The target was a cupin domain-containing protein from the Terrabacteria group.

Target sequence: MIKRASEMVKEIKEQMRGGKGSIEILHIFQQEELKGKARLCAKITIAPGSSIGLHQHENEEEIFYVVQGKGTVNDNGTLSEVKAGDAILTGNGASHSVENTGESPLEMIAVILLY

Starting minibinder: SKMQTFLILRELVDNFERQVNFQAGEITQQQLRAARRFIREVRRVLRRLRRLGEEGMTQQDEREMKRYMRQITRMQNRLYGNY

Computed backbone of the complex, before any changes:
Amino acid sequence: MIKRASEMVKEIKEQMRGGKGSIEILHIFQQEELKGKARLCAKITIAPGSSIGLHQHENEEEIFYVVQGKGTVNDNGTLSEVKAGDAILTGNGASHSVENTGESPLEMIAVILLY
Amino acid sequence: SKMQTFLILRELVDNFERQVNFQAGEITQQQLRAARRFIREVRRVLRRLRRLGEEGMTQQDEREMKRYMRQITRMQNRLYGNY
Repeated sequence: MIKRASEMVKEIKEQMRGGKGSIEILHIFQQEELKGKARLCAKITIAPGSSIGLHQHENEEEIFYVVQGKGTVNDNGTLSEVKAGDAILTGNGASHSVENTGESPLEMIAVILLY
Repeated sequence: SKMQTFLILRELVDNFERQVNFQAGEITQQQLRAARRFIREVRRVLRRLRRLGEEGMTQQDEREMKRYMRQITRMQNRLYGNY
């Protein structure tokens, strides 16, 4: 199956998880299109100064892969900078947040795998 | 560490409260009152643990904090969706 860019569904979330500003979620595949145990397969775009607030992943894990830009991640209590090419894995009760501390869009691929 | 768990719980409840205040109109009054009552409960625990400091917190305190973290997560997902 090939999914065309024009067929992908886009959402805008304000203050996602109690964060700042707007987050764009481009659903590459909807959950019902996936046969594997996943509930998210998306490209996330975070504008400069915007963030996804700290939240926990219980009984699941989330992969972020940074496609473009840079930001600051709270990785279960540890602040670290990430940039294009970096990956973040959070699950099994761990928490994370992501903030675009740069001056250009932060774009990431996001996949949530269910346990 | 117990202090790391404390700081995570504090930020989780801060974010949850921000979301509750921002999206108060998207849930029922009963849900809003329940969420705010729960936030007050968590903040009372955090104030007590802050007074104890890292050396005064026990493993039981850390288990209690982790229990609150799960409760925040479940309530946030129930009220505002799981993203």

Every structure and every shift in binding described here was predicted by computation, and none was measured.

We begin with F22M/Y83I. Phe22, on the binder's first helix, lay against the target's Glu14 and Gln15, while Tyr83, at the binder's tail, rested on Lys13 and Met16. Against the starting sequence, this mutant likely tied on binding. Met22 kept only Gln15, but Ile83 nestled among the target's Met16, Ile25 and Leu40, its backbone hydrogen bonding to Arg17. Gains and losses may have balanced, and the starting design remained the parent sequence.

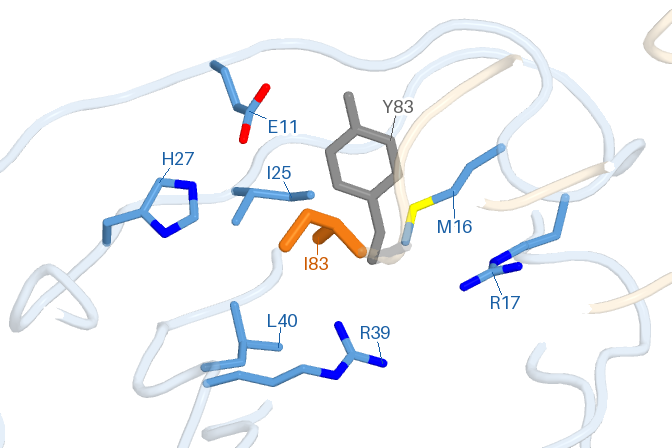
Y83I near the target's Met16, Arg17, Ile25 and Leu40, with the old side chain gray, the new one orange and target residues blue. Only one of the repeated predictions is pictured each time, with dashes for its possible hydrogen bonds; the text counts only contacts that most of the models share.

Q76E changed a glutamine on the binder's third helix that hydrogen bonded to the target's Arg17. The predicted verdict was beneficial. Glu76 lay along Arg17 and formed a salt bridge with it, so pairing opposite charges probably improved on the neutral bond. This mutant became the parent sequence.

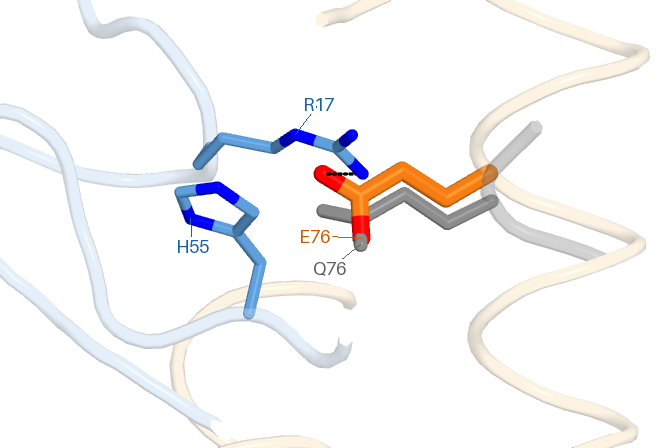
Q76E with the target's Arg17 and His55.

K2P/E76Q replaced the binder's Lys2, which had no lasting target contact, and Glu76, the partner of Arg17. Bearing these changes, the binder was predicted to bind less strongly. Pro2 also stayed clear of the target, and Gln76 returned to a plain hydrogen bond. Losing the salt bridge was the likely cost, and neither change was kept.

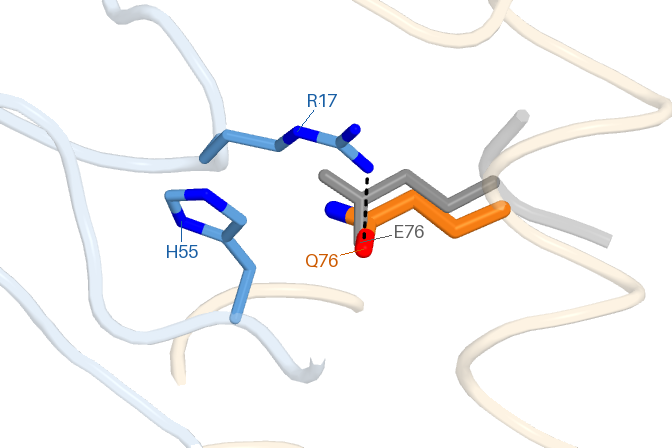
E76Q beside the target's Arg17 and His55.

In N15I/Y80F, the binder's Asn15 had hydrogen bonded to the backbone of the target's Leu54, and Tyr80 had only grazed Lys13. Against the parent sequence, the mutant likely lost by a wide margin. Ile15 pressed on the target's Gly53 and Leu54, while Phe80 held no contact. A branched, nonpolar side chain may fit poorly against that polar backbone, though the two changes were not separated.

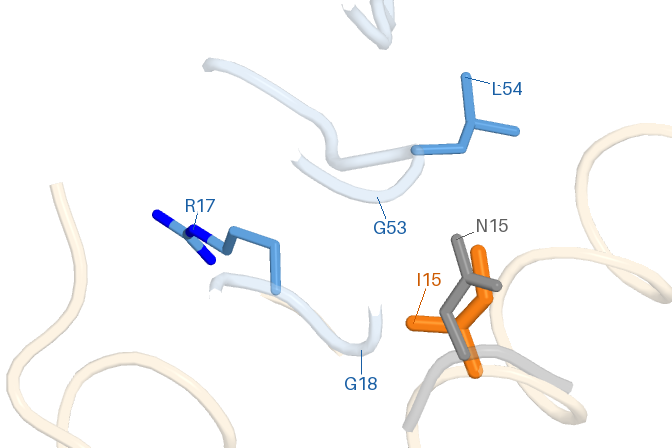
N15I with the target's Arg17, Gly18, Gly53 and Leu54.

R18V/Q19A altered neighbors on the first helix: Arg18 hydrogen bonded to the backbone of the target's Gly18, and Gln19 brushed Arg17 and Gly18. The computed verdict was strongly detrimental. Val18 still touched Gly18 but could offer no side-chain hydrogen bond, and Ala19 fell out of contact. This target loop seemed to prefer longer polar partners.

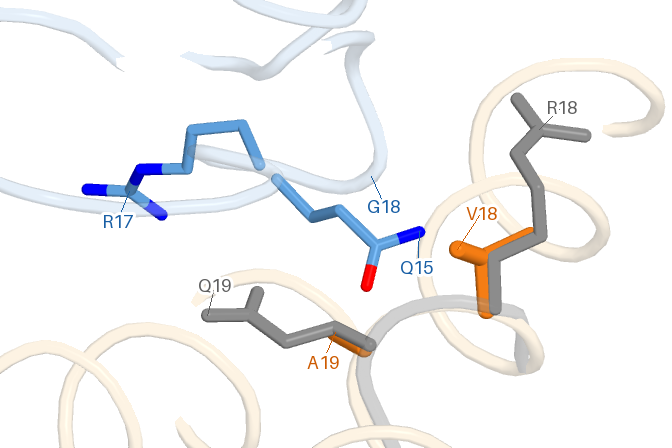
R18V/Q19A with the target's Gln15, Arg17 and Gly18.

Next came Q4L/T73H. The binder's Gln4 hydrogen bonded to the backbone of the target's Asn76, and its Thr73 to the target's Gln56. With these changes, predicted binding was much weaker. Leu4 leaned on the target's Gly77, and His73 met Gln56 and Glu58, bonding to the former's backbone. Meanwhile the binder's Arg70 lost Glu58 and its Asn77 lost Arg17, suggesting that the bulkier histidine may have unsettled the third helix.

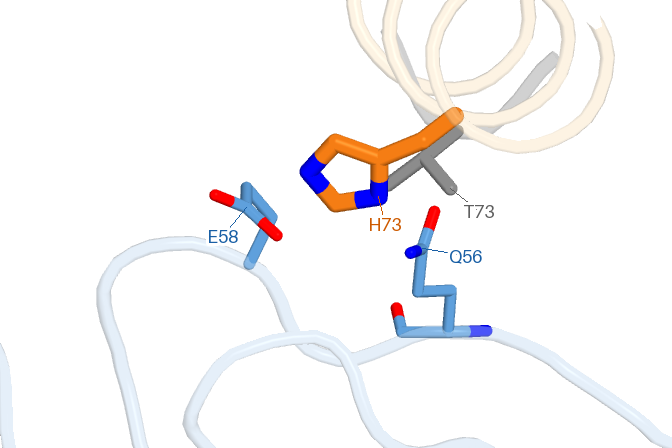
T73H with the target's Gln56 and Glu58.

L32V/E76Q changed Leu32, on the binder's second helix and out of contact, along with the salt-bridging Glu76. This mutant likely lost to the parent sequence. Val32 made no contact, Gln76 merely hydrogen bonded to the target's Arg17, and the binder's tail traded packing for hydrogen bonds. The repeated setback with Gln76 pointed again to the missing charge.

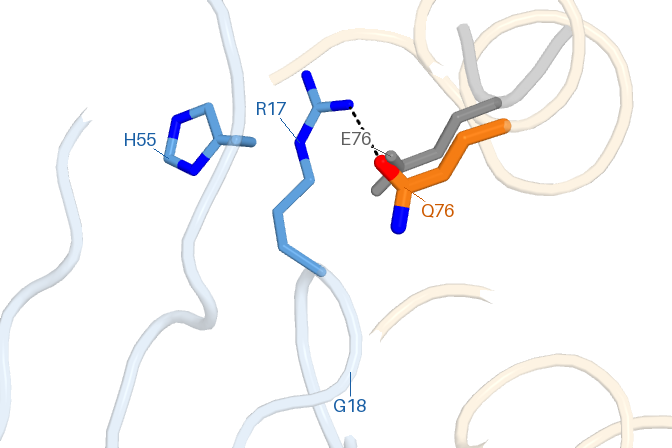
E76Q with the target's Arg17, Gly18 and His55.

I8Q/N15E replaced the binder's Ile8, which rested on the target's Asn76, and Asn15, which bonded to the Leu54 backbone. The prediction was heavily detrimental. No reliable bound arrangement emerged, so there were no contacts to explain the result.

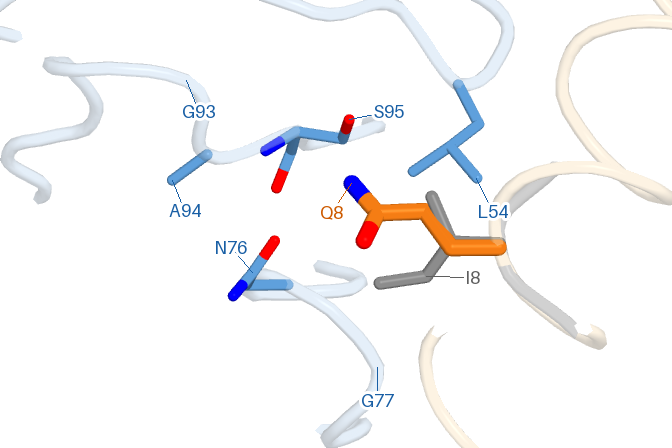
I8Q, overlaid on the earlier design's pose, near the target's Leu54, Asn76, Gly77 and Ser95.

I8Q/N82D paired the same Ile8 change with one at the binder's Asn82, which lay on the target's Arg17 and bonded through its backbone to Arg39. So changed, the binder was expected to bind less strongly. Gln8 hydrogen bonded to the target's Asn76, and Asp82 formed a salt bridge with Lys13. However, the binder's Glu76 packing and Asn77 hydrogen bond to Arg17 disappeared, perhaps outweighing the gains.

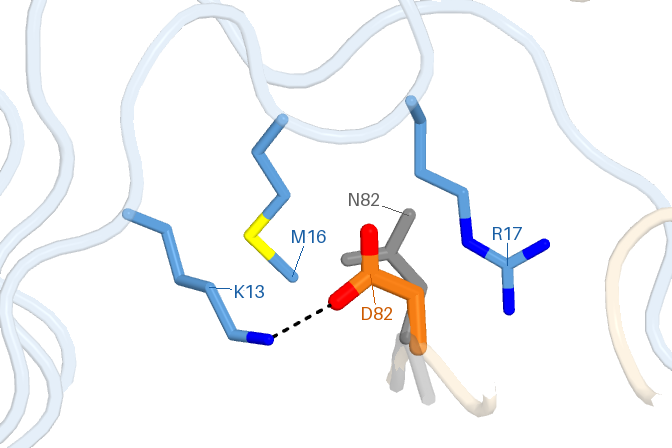
N82D with the target's Lys13, Met16 and Arg17.

I8V/R18E shortened the binder's Ile8, on the target's Asn76, and reversed the charge of Arg18, which bonded to the Gly18 backbone. Against the parent sequence, it likely lost heavily. Both new residues only skimmed the target. Valine has less reach, and glutamate cannot donate a hydrogen bond to a backbone carbonyl, so either could have contributed.

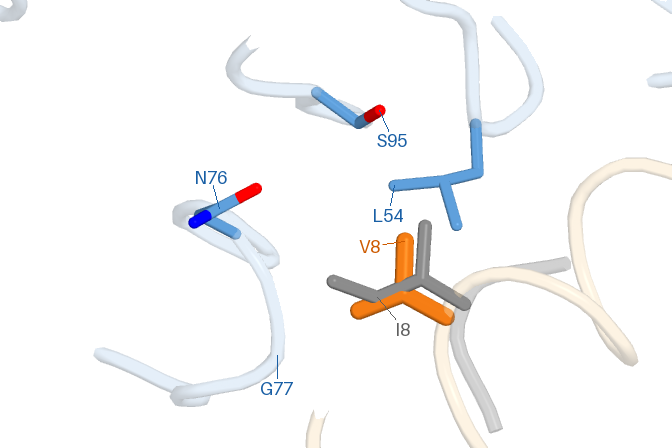
I8V with the target's Leu54, Asn76, Gly77 and Ser95.

Q19E was a single change at the binder glutamine that brushed the target's Arg17 and Gly18. The predicted effect was severely detrimental. Glu19 remained marginal and formed no salt bridge, while the binder's Glu76, Asn77 and Asn82 each lost a contact with Arg17. An extra negative charge may have disturbed the arrangement around that arginine.

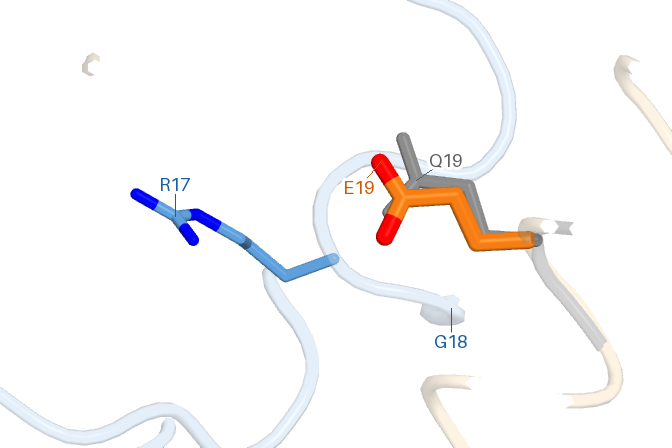
Q19E with the target's Arg17 and Gly18.

Q4R/N82G changed both ends of the binder: Gln4, bonded to the target's Asn76 backbone, and Asn82, touching Arg17 and Arg39. Bearing this pair, the binder was predicted to bind more strongly. Arg4 only grazed the target's Asn76 and Thr78, and Gly82 kept the backbone bond to Arg39. These contacts did not explain the gain, although glycine might have let the tail settle more comfortably. Both changes entered the parent sequence.

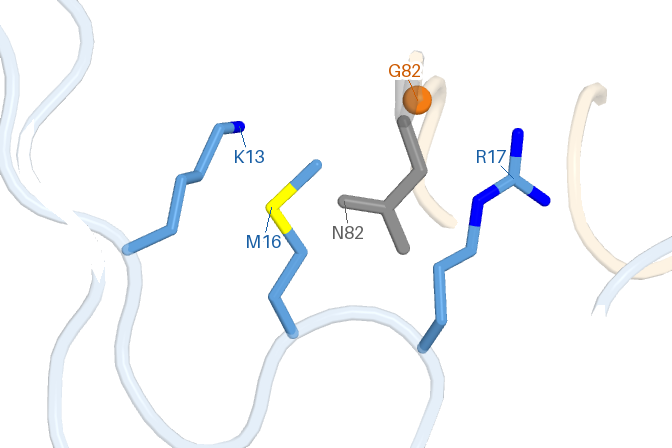
N82G with the target's Lys13, Met16 and Arg17.

Y83G removed the binder's terminal ring, which by now sat among the target's Ile25, His27, Leu40 and Ile112, with a backbone hydrogen bond to His55. The mutant likely lost badly to the parent sequence. Gly83 held no lasting contact, suggesting that a sizeable side chain in this largely hydrophobic pocket anchored the tail.

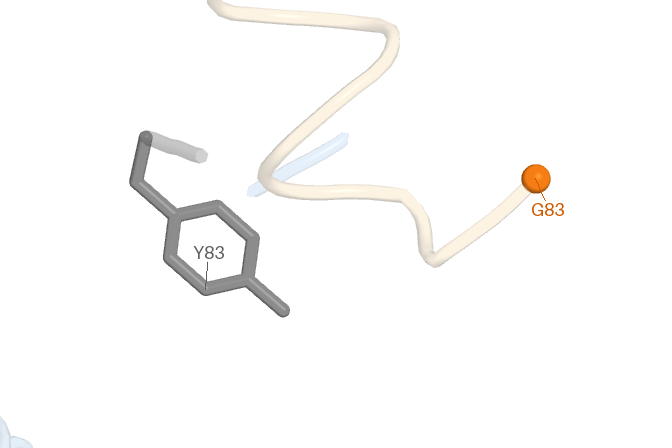
Y83G, with the old binder overlaid on the new pose and no target residue near enough to draw.

In N15S/Q23H, the binder's Asn15 had touched the target's Gly53 and bonded to the Leu54 backbone, while Gln23 had no stable partner. The computed verdict was beneficial. Ser15 preserved the bond with a smaller side chain, and His23 added one to the target's Glu14 backbone. The binder's Gln19 also settled on Arg17, and its Arg74 formed a salt bridge with Glu58. A closer fit may explain the gain, and both changes joined the parent sequence.

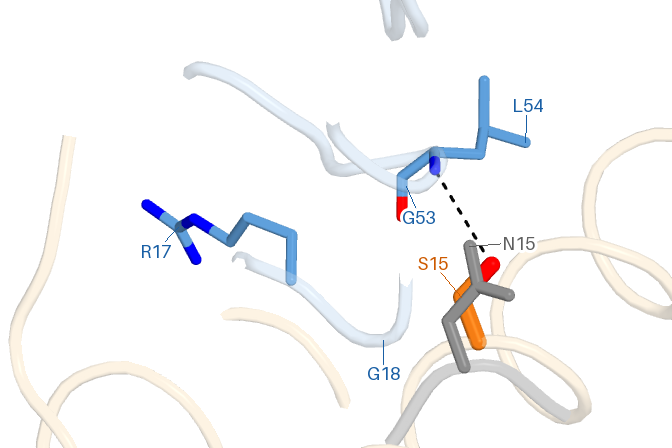
N15S with the target's Arg17, Gly18, Gly53 and Leu54.

M69Y/Y83V enlarged the binder's Met69, which just reached the target's Gln56, and shrank Tyr83 in its pocket. With these changes, the binder was expected to bind far less strongly. The complex could not be placed with confidence. Valine might have underfilled the pocket, but Tyr69 could also have been responsible.

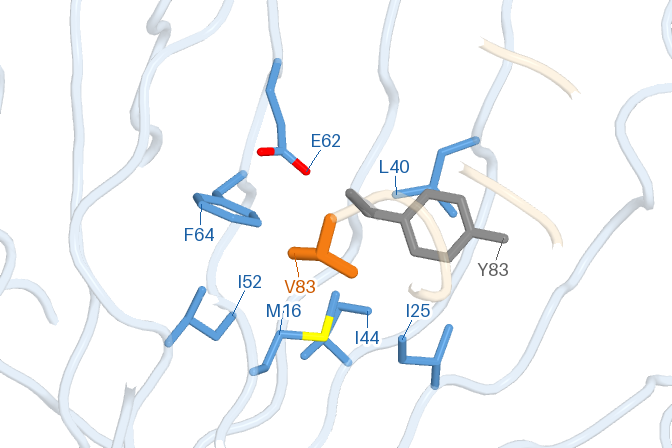
Y83V near the target's Met16, Ile25, Leu40 and Phe64.

S15A/T73N changed two binder hydroxyl residues: Ser15, bonded to the target's Leu54 backbone, and Thr73, bonded to Gln56. Against the parent sequence, the mutant likely tied and was not kept. Ala15 barely met the target, and Asn73 lay on Gln56 without bonding. Neither hydrogen bond seemed essential, so small size may have mattered more at position 15.

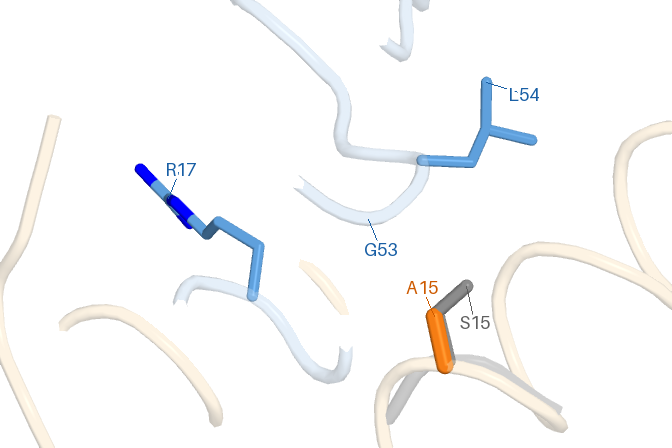
S15A with the target's Arg17, Gly53 and Leu54.

Q19D/G81S changed the binder's Gln19, now resting on the target's Arg17, and Gly81, which brushed the same residue. The predicted verdict was detrimental. Asp19 touched Arg17 without a salt bridge, Ser81 grazed the target's Lys13, and the binder's Arg74 lost Glu58. As with Glu19, an acid seemed unwelcome here, though Ser81 may have shared the cost.

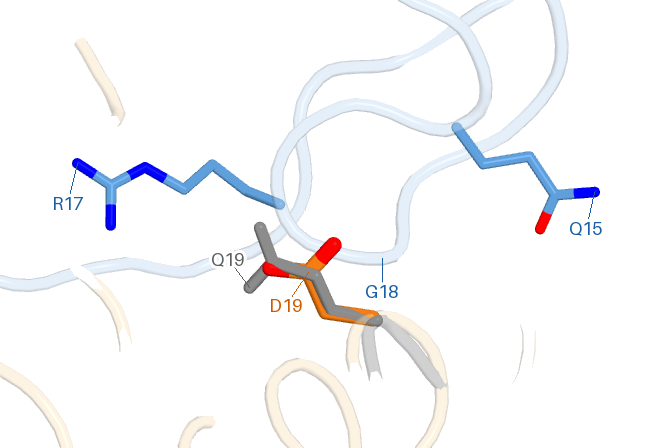
Q19D with the target's Gln15, Arg17 and Gly18.

E76V replaced only the binder glutamate that paired with the target's Arg17. Bearing this change, the binder bound much less strongly in the prediction. Val76 scarcely reached Arg17, the binder's Arg74 lost its salt bridge, and Tyr83 lost the target's His55 and Ile112. Glutamate's charge and length apparently helped hold the surrounding interface together.

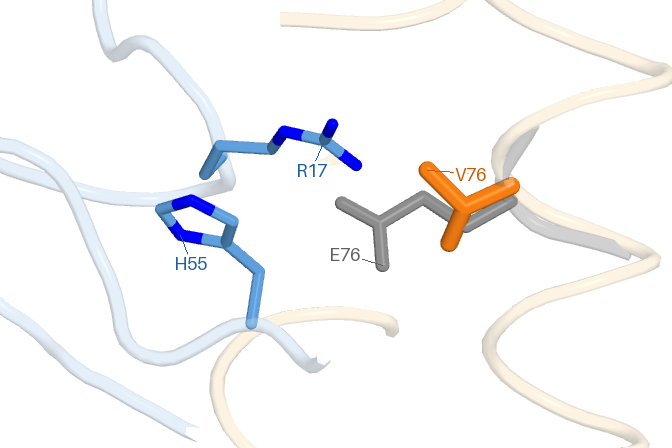
E76V with the target's Arg17 and His55.

E11T/S15G shortened the binder's Glu11, which lay on the target's Leu54 and hydrogen bonded to Asn74, and Ser15, bonded to the Leu54 backbone. This mutant likely lost to the parent sequence. Thr11 kept Leu54 but not Asn74, and Gly15 only skimmed the target's Arg17 and Gly18. Since alanine had been tolerated at 15, the lost Asn74 bond or glycine's tendency to loosen helices seemed plausible causes.

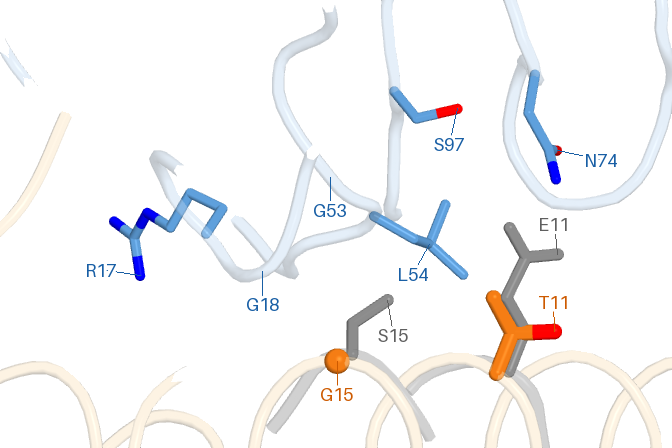
E11T/S15G with the target's Gly18, Gly53, Leu54 and Asn74.

The best design overall carried Q4R/N15S/Q23H/Q76E/N82G. It had a confidently modelled interface and was predicted to bind far better than the starting design.

Final sequence: SKMRTFLILRELVDSFERQVNFHAGEITQQQLRAARRFIREVRRVLRRLRRLGEEGMTQQDEREMKRYMRQITRMENRLYGGY

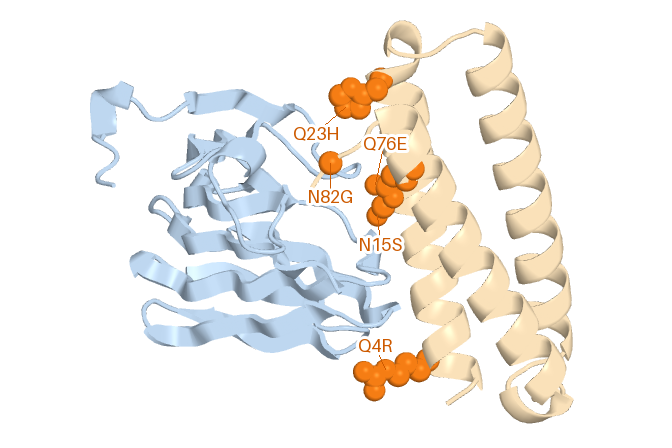
The whole final complex, with the target pale blue, the binder pale orange and side chains that differ from the start as orange spheres.

So what did this target want? Most clearly, the predictions favored glutamate at binder position 76, paired with the target's Arg17, and a large hydrophobic side chain at 83, in the pocket around Ile25 and Leu40. Tyrosine served there, and isoleucine was tolerated in one double mutant. They also favored neutral glutamine at 19, where acids fared poorly despite the nearby arginine.

The remaining preferences came from paired changes and were less certain. Along the binder's first helix, the predictions favored Ile8 against the target's Asn76, Glu11 reaching Asn74, a small serine or alanine at 15 beside Leu54, and the hydrogen bond donors Arg18 and His23 facing the target's backbone. They also favored Arg4 together with Gly82, and a modest polar residue at 73 beside the target's Gln56. They argued against removing the charge at binder position 76, emptying the pocket at 83, placing acids at 15, 18 or 19, and adding bulk at 15 or 73.